Substitutions in a minibinder against a bacterial nucleoprotein/polynucleotide-associated enzyme

Target enzyme: MQNLRDKLLKAGLVTEKQAQEAAKEQRQGSARKHREREKQTSEEERQRQEAFAARETELAEERRKEAAKQAEARMQSERARRLRQLVETHRIREAGEISFHYVRRSGKIGRLDVSLQTQKDLEQGAAAVVEDPGSPDCAVVPGEAAKRIYQVDPQAIRFWYGPEKPIGFSDAGE

Starting binder, 63 residues: SDAERIAELNFELFGLYRDGKFTKEEFDEVMERLQEIVDKTNDPESLIEKMEEFIEEVRRRNQ

Backbone model:
Amino acid sequence: MQNLRDKLLKAGLVTEKQAQEAAKEQRQGSARKHREREKQTSEEERQRQEAFAARETELAEERRKEAAKQAEARMQSERARRLRQLVETHRIREAGEISFHYVRRSGKIGRLDVSLQTQKDLEQGAAAVVEDPGSPDCAVVPGEAAKRIYQVDPQAIRFWYGPEKPIGFSDAGE
Amino acid sequence: SDAERIAELNFELFGLYRDGKFTKEEFDEVMERLQEIVDKTNDPESLIEKMEEFIEEVRRRNQ
């Protein structure tokens, strides 16, 4: 029994060459498998790092867009408050029977019903038609207030025969 | 521009009324007709055309 097993082990010497080849293949197979796992793990880490970086870039962009939106909203709110204050302080409240048509920022036609004196003042450039943030309708203000309103928002001037050139219906602003 | 032209025509229409070229009733009717154009079209060019028509008619009648 033992000599038979020893013979099988010596046939395993011939099998020992086969065993060495199998062991070499096993080691080579294990090395390939180990390199494949390391490569796959490195690839997964690289892909994870790339996905994280892409997400970080996207979040930064979203924050930048939100900050710009909030900054714009604050600027618009401040402009509206300043314009409202100027209009409320200086608006000519007297109405009358004389229709005066103007062109809104939208390109649509608006109408004011003004007094004779206000009509004269508009014609002479002593008054202007300006947007009022608190109302869908424009207001009439003295020319001095129109200068201050122009500094805040030139496009709020819908009509003004100023001393030199009409302000508020520039071709570029419409 | 349309805004400047409309303003010029507003002043010219009022000037004709002030100069006695038409009565208060006629002036009020003209203003009502202009408002109809504004309500229907909301179009500066249509308003300008109509204002020019009224001015031309008033001047022709007073020759």
């Amino acid at each position: 029994m033992q000599n038979l097993r020893d013979k099988l082990l010596k046939a395993g010497l011939v099998t020992e060459k086969q065993a060495q080849e199998a062991a070499k293949e096993q080691r080579q197979g294990s090395a390939r498998k180990h390199r494949e796992r390391e490569k796959q793990t490195s690839e997964e880490e690289r892909q994870r790092q790339e996905a994280f970086a892409a997400r970080e870039t996207e979040l930064a962009e979203e924050r930048r867009k939100e900050a710009a939106k909030q900054a714009e909203a604050r600027m618009q709110s401040e402009r509206a408050r300043r314009l409202r204050q100027l209009v409320e302080t200086h608006r000519i409240r007297e109405a009358g029977e004389i229709s005066f048509h103007y062109v809104r920022r939208s390109g649509k036609i608006g109408r004011l019903d003004v007094s004779l004196q206000t009509q004269k003042d508009l014609e002479q450039g002593a008054a202007a038609v300006v947007e009022d943030p608190g109302s869908p309708d424009c207001a009439v203000v003295p020319g001095e207030a129109a200068k201050r309103i122009y500094q805040v928002d030139p496009q709020a001037i819908r009509f003004w025969y100023g001393p030199e050139k009409p302000i508020g219906f520039s071709d570029a602003g419409e | 521009s349309d805004a400047e032209r409309i303003a010029e025509l507003n002043f010219e229409l009022f000037g004709l009324y002030r100069d006695g070229k038409f009565t208060k009733e006629e002036f009020d009717e003209v203003m009502e007709r202009l408002q109809e154009i504004v309500d229907k079209t909301n179009d500066p060019e249509s308003l300008i055309e109509k204002m020019e028509e009224f001015i031309e008619e008033v001047r022709r009648r007073n020759q």

The site combines the target's strand residues I98 to V103 and G107 to R111, a helix bearing L116, Q119, L122 and E123, and loop residues including F159, Y161 and F169. The binder has three helices. Below, residues numbered 97 and higher are the target's, and lower numbers are the binder's. All structures and binding outcomes here are computed predictions, not assay results.

The first variant combines E4Q in helix 1, where glutamate rests against F169, with M31Q in helix 2, where methionine grazes S99. The pair is predicted to enhance affinity. Q4 keeps the F169 contact, Q31 hydrogen-bonds to the backbone of E97 and S99, and Q35 gains a bond to H101. An amide plausibly suits this exposed backbone, though neither substitution is isolated. This variant becomes the reference, the best design so far, on which further variants are built.

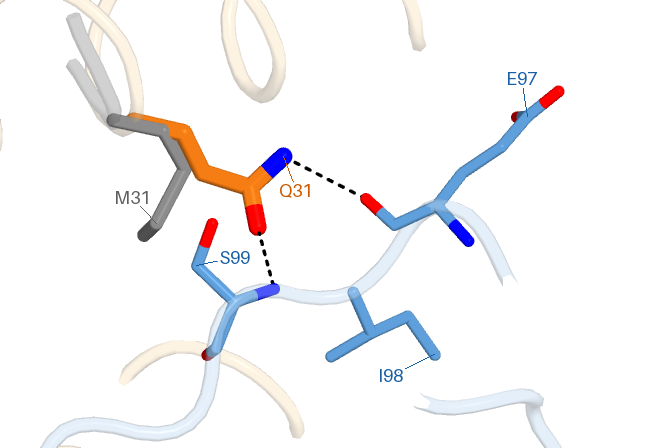
M31Q beside target E97, I98 and S99, with the old side chain gray, the new one orange and target residues blue. These views use one predicted model apiece and draw its polar contacts as dashes; the text follows the consensus of the predictions, so the two can differ.

Q31Y replaces that backbone-bonding amide with an aromatic ring. Due to this substitution, the modelled interaction is severely undermined. Y31 lies against S99 and H101 without the backbone bonds, and the bonds from S1 to F169 and Q35 to H101 disappear. The ring may be too bulky here.

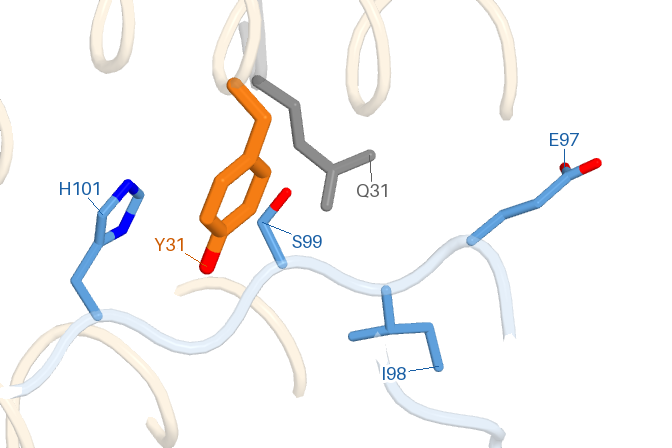
Q31Y with target E97, I98, S99 and H101.

F27Y changes a helix 2 residue with no lasting target contact, and P44T changes a helix 3 proline touching I109. When both enter the reference, predicted binding improves. Y27 hydrogen-bonds to the S99 backbone, and T44 touches V103 as well as I109. N10 and L34 gain contacts with H101, while Q31 loses its backbone bonds. The added hydroxyl and broader packing may both contribute. Both substitutions carry forward.

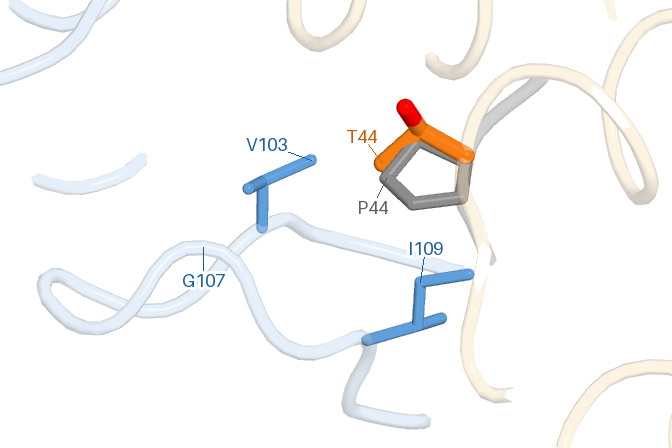
P44T with target V103, G107 and I109.

Next come Q35E and N42V. Q35 in helix 2 hydrogen-bonds to R111, while N42 in the following loop touches K108 and bonds to the I109 backbone. Together they are predicted to be highly detrimental. E35 forms a salt bridge with R111, but V42 makes no stable contact and L47 leaves H101. A branched, nonpolar residue may suit this loop poorly, although the two effects cannot be separated.

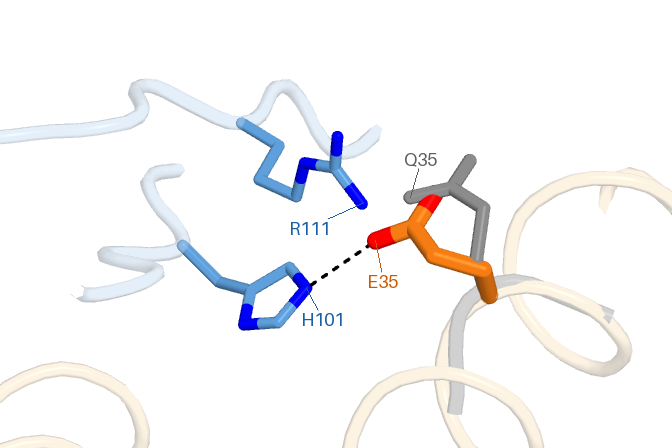
Q35E with target H101 and R111.

N42D alone puts a negative charge on the residue meeting K108 and I109. This variant is expected to bind about as well as the reference. Aspartate, similar in shape, keeps both contacts, and the nearby lysine brings no evident benefit. N42 stays.

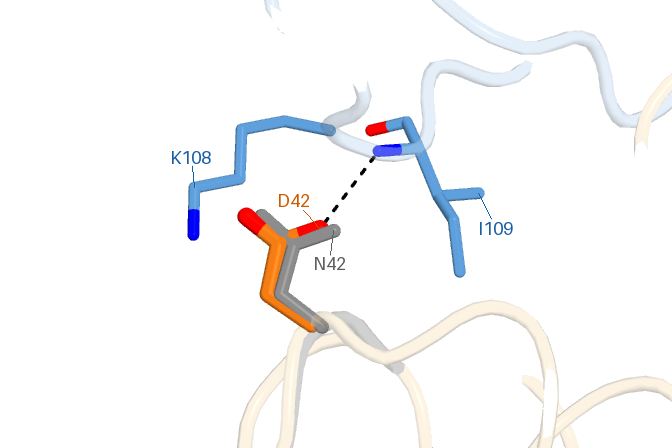
N42D with target K108 and I109.

F11Q alters a helix 1 ring nestled among F100, Q119, L122, E123, F159 and Y161. The change sharply reduces predicted affinity. Q11 touches only E123, and neighboring N10 loses its packing on F100 and H101 and its bond to the H101 backbone. The ring probably fills a largely hydrophobic pocket and steadies the helix against the strand.

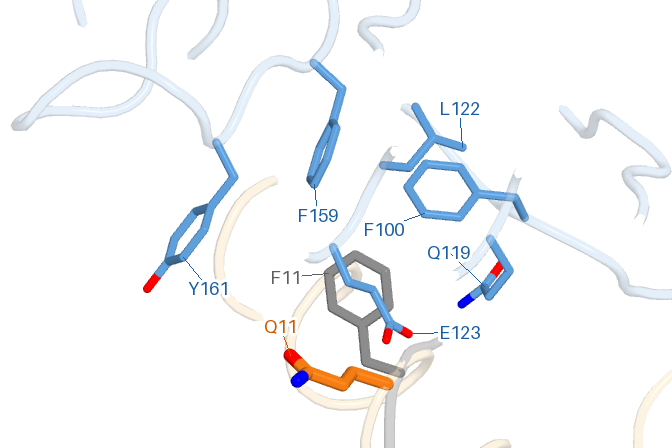
F11Q with target F100, Q119, L122, E123, F159 and Y161.

In helix 2, Y27L replaces the tyrosine bonded to the S99 backbone, and V38N replaces a valine against I109. The modelled interaction is essentially undisturbed. L27 only brushes I98, and N38 still meets I109. Q31 regains its backbone bonds and R18 pairs with E123, perhaps offsetting the loss of the tyrosine bond, an N10 bond to H101 and the T44 contact with V103. Neither substitution is kept.

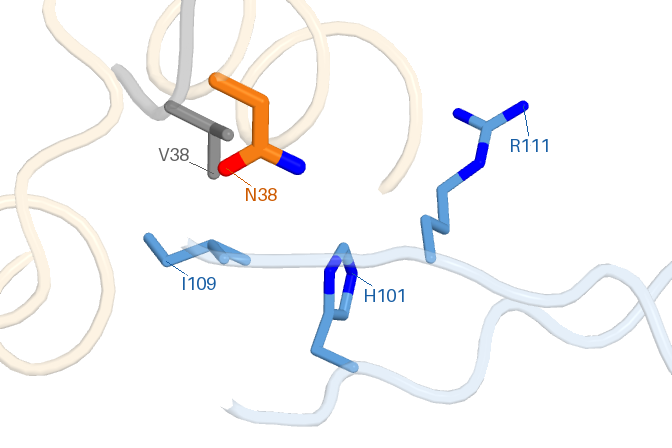
V38N with target H101, I109 and R111.

Q4E restores glutamate beside F169, while V38I enlarges the valine on I109. With both introduced, predicted binding holds steady. The binder adopts a different pose, with E4 lacking stable contacts and I38 against K108. The shift makes either side chain hard to judge, and the reference stands.

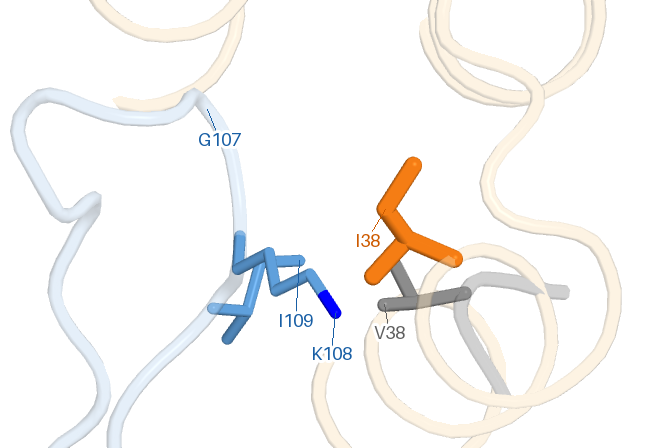
V38I with target G107, K108 and I109, the old binder superimposed on the new pose.

Q4E is now paired with N10L. Q4 touches F169, and N10 in helix 1 lies against F100 and H101, bonding to the histidine's backbone and side chain. The pair is predicted to be very damaging to binding. The binder can no longer be placed reliably, so its contacts are unknown. Since Q4E is tolerated in the previous variant, the likelier cause is leucine, whose side chain cannot hydrogen-bond.

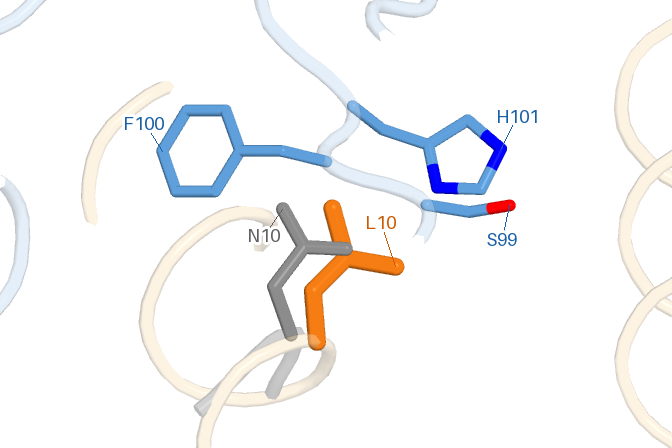
N10L with target S99, F100 and H101, the variant superimposed on the earlier design's pose.

A7G removes a helix 1 methyl group resting on F100 and F159. The variant is predicted to bind more tightly than the reference. G7 only skims those rings, S1 gains contact with E174, R18 forms a salt bridge with E123, and F11 loses Q119. Glycine usually costs helix stability, but here it may let the helix settle more favorably against the target. This becomes the reference.

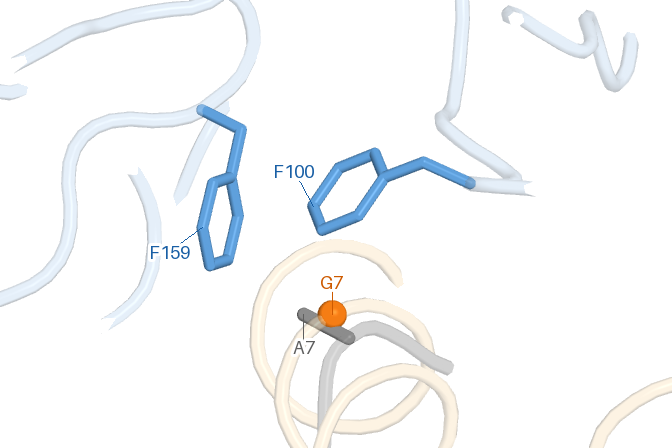
A7G with target F100 and F159.

A3R and I6Y enlarge two helix 1 residues that touch V103 and H101, respectively. The combination greatly lowers computed affinity. R3 reaches V103, R158 and F169 and bonds to the I157 backbone, but places its positive charge near that of R158. Y6 shifts to V103 and I109, and T44 loses V103. Repulsion, crowding or both may outweigh the added contacts.

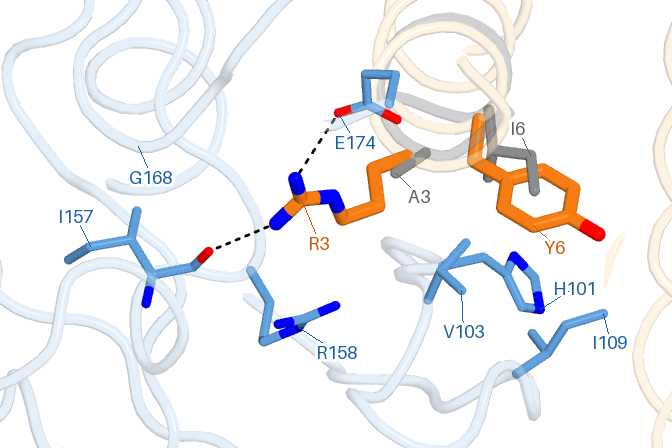
A3R and I6Y with target residues including H101, V103, I109, I157 and R158.

Q35K and N42H replace the hydrogen-bond partners of R111 and the I109 backbone. They leave the predicted interaction about as strong as before. K35 lies against R111 despite their like charges, and H42 lightly touches G107 and I109. The N42 backbone bond therefore seems dispensable, and its loss alone is unlikely to explain the Q35E and N42V result. The reference is unchanged.

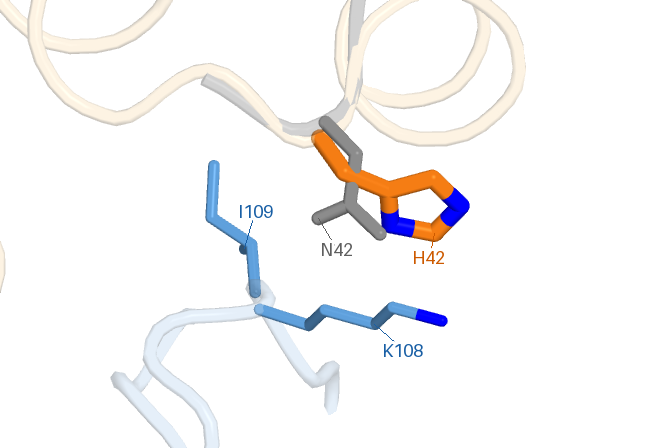
N42H with target K108 and I109.

Q4E returns with N10Q. In the current reference, Q4 grazes F159, F169 and E174, while N10 contacts F100 and H101 and bonds to the H101 backbone. On adding the pair, modelled binding stays level. Q10 preserves those contacts and also bonds to the H101 side chain, supporting the idea that an amide matters here. E4 meets Y161, forms a salt bridge with K165 and makes a backbone hydrogen bond with D171, whose like charge may offset the gains. Neither is adopted.

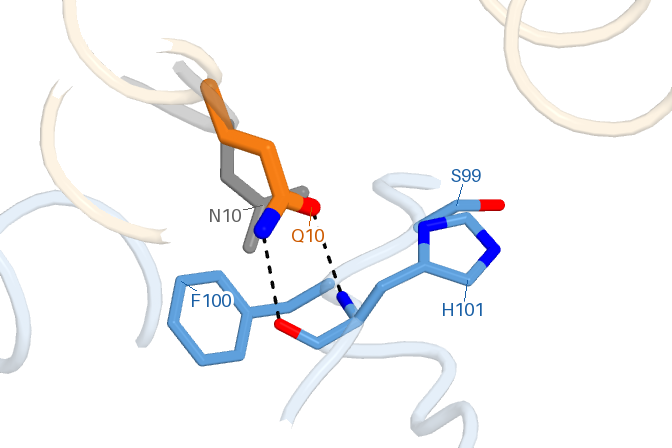
N10Q with target S99, F100 and H101.

G7F places a ring where glycine scarcely reaches F100 and F159. It is predicted to be detrimental to binding. F7 contacts F100, Y102, R158, F159 and F169, and F11 regains Q119, but S1 loses E174. With glycine favored over both alanine and phenylalanine, close approach of the helix may matter more than side-chain contact.

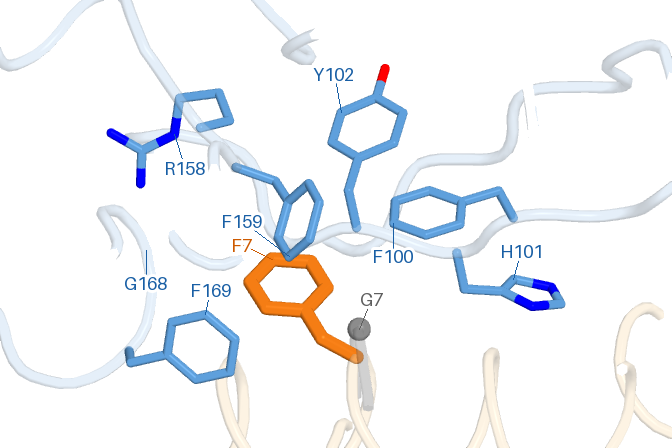
G7F with target residues including F100, Y102, R158, F159 and F169.

S1R changes the terminal serine touching E174, and F11D changes the ring among F100, L122, E123, F159 and Y161. This variant is expected to bind far less tightly than the reference. R1 finds no lasting partner, while D11 bonds to Q119 and touches E123, leaving the hydrophobic residues behind. By analogy with F11Q, losing the ring is probably the main cause.

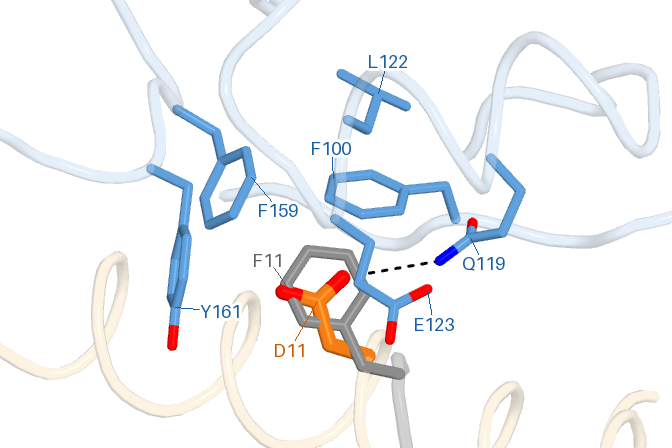
F11D with target F100, Q119, L122, E123, F159 and Y161.

In helix 1, I6L reshapes a residue against H101, and R18Q replaces the salt-bridge partner of E123. The pair is neutral for predicted affinity. L6 touches H101 and Y102, and Q18 just reaches L116. T44 trades its V103 and I109 packing for a bond to the G107 backbone, and S1 leaves E174. The salt bridge appears nonessential, though the new contacts may compensate. Neither substitution is retained.

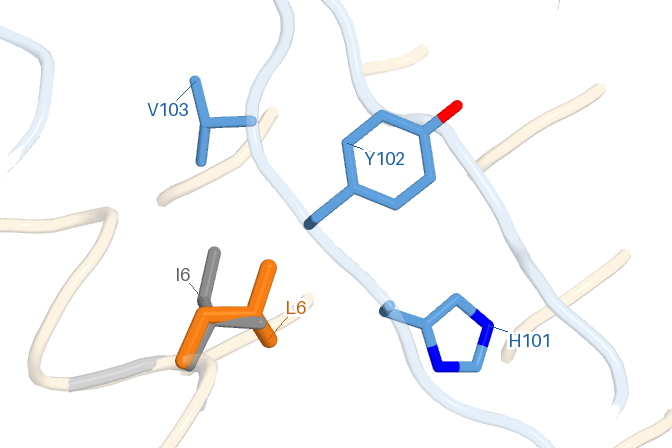
I6L with target H101, Y102 and V103.

The best design overall carries E4Q, A7G, F27Y, M31Q and P44T. It has a confidently modelled interface and is predicted to bind far better than the starting binder.

Final sequence: SDAQRIGELNFELFGLYRDGKFTKEEYDEVQERLQEIVDKTNDTESLIEKMEEFIEEVRRRNQ

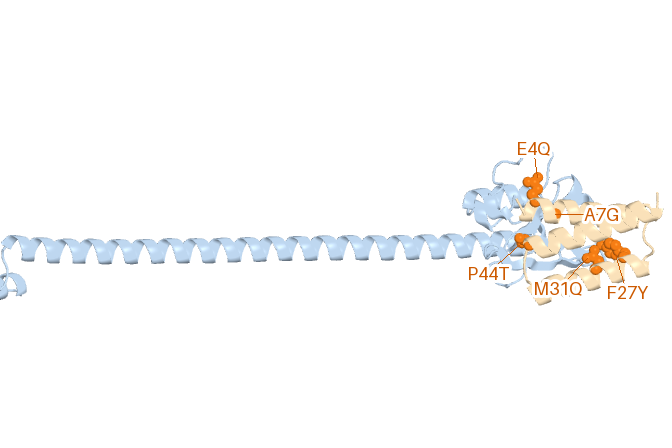
The final complex, with the target pale blue, the binder pale orange and side chains that differ from the start as orange spheres.

The predictions favor an interface anchored by binder helix 1: phenylalanine at 11 in the target pocket around F100, L122, F159 and Y161, an amide at 10 for the H101 backbone, and glycine at 7 opposite F100 and F159. They also favor glutamine at 31 near S99, tyrosine at 27 bonding to the S99 backbone, and threonine at 44 against V103 and I109, though each arrives as part of a pair. Binder F14, K24, L34 and L47 make further contacts but are untested.

Positions 4, 18 and 38 appear more forgiving, and 35 and 42 accept some replacements. The predictions disfavor polar or charged residues at 11, large rings at 7 or 31, probably leucine at 10, and the combinations A3R with I6Y and Q35E with N42V. On this surface, extra contacts or a new salt bridge do not by themselves mean better predicted binding.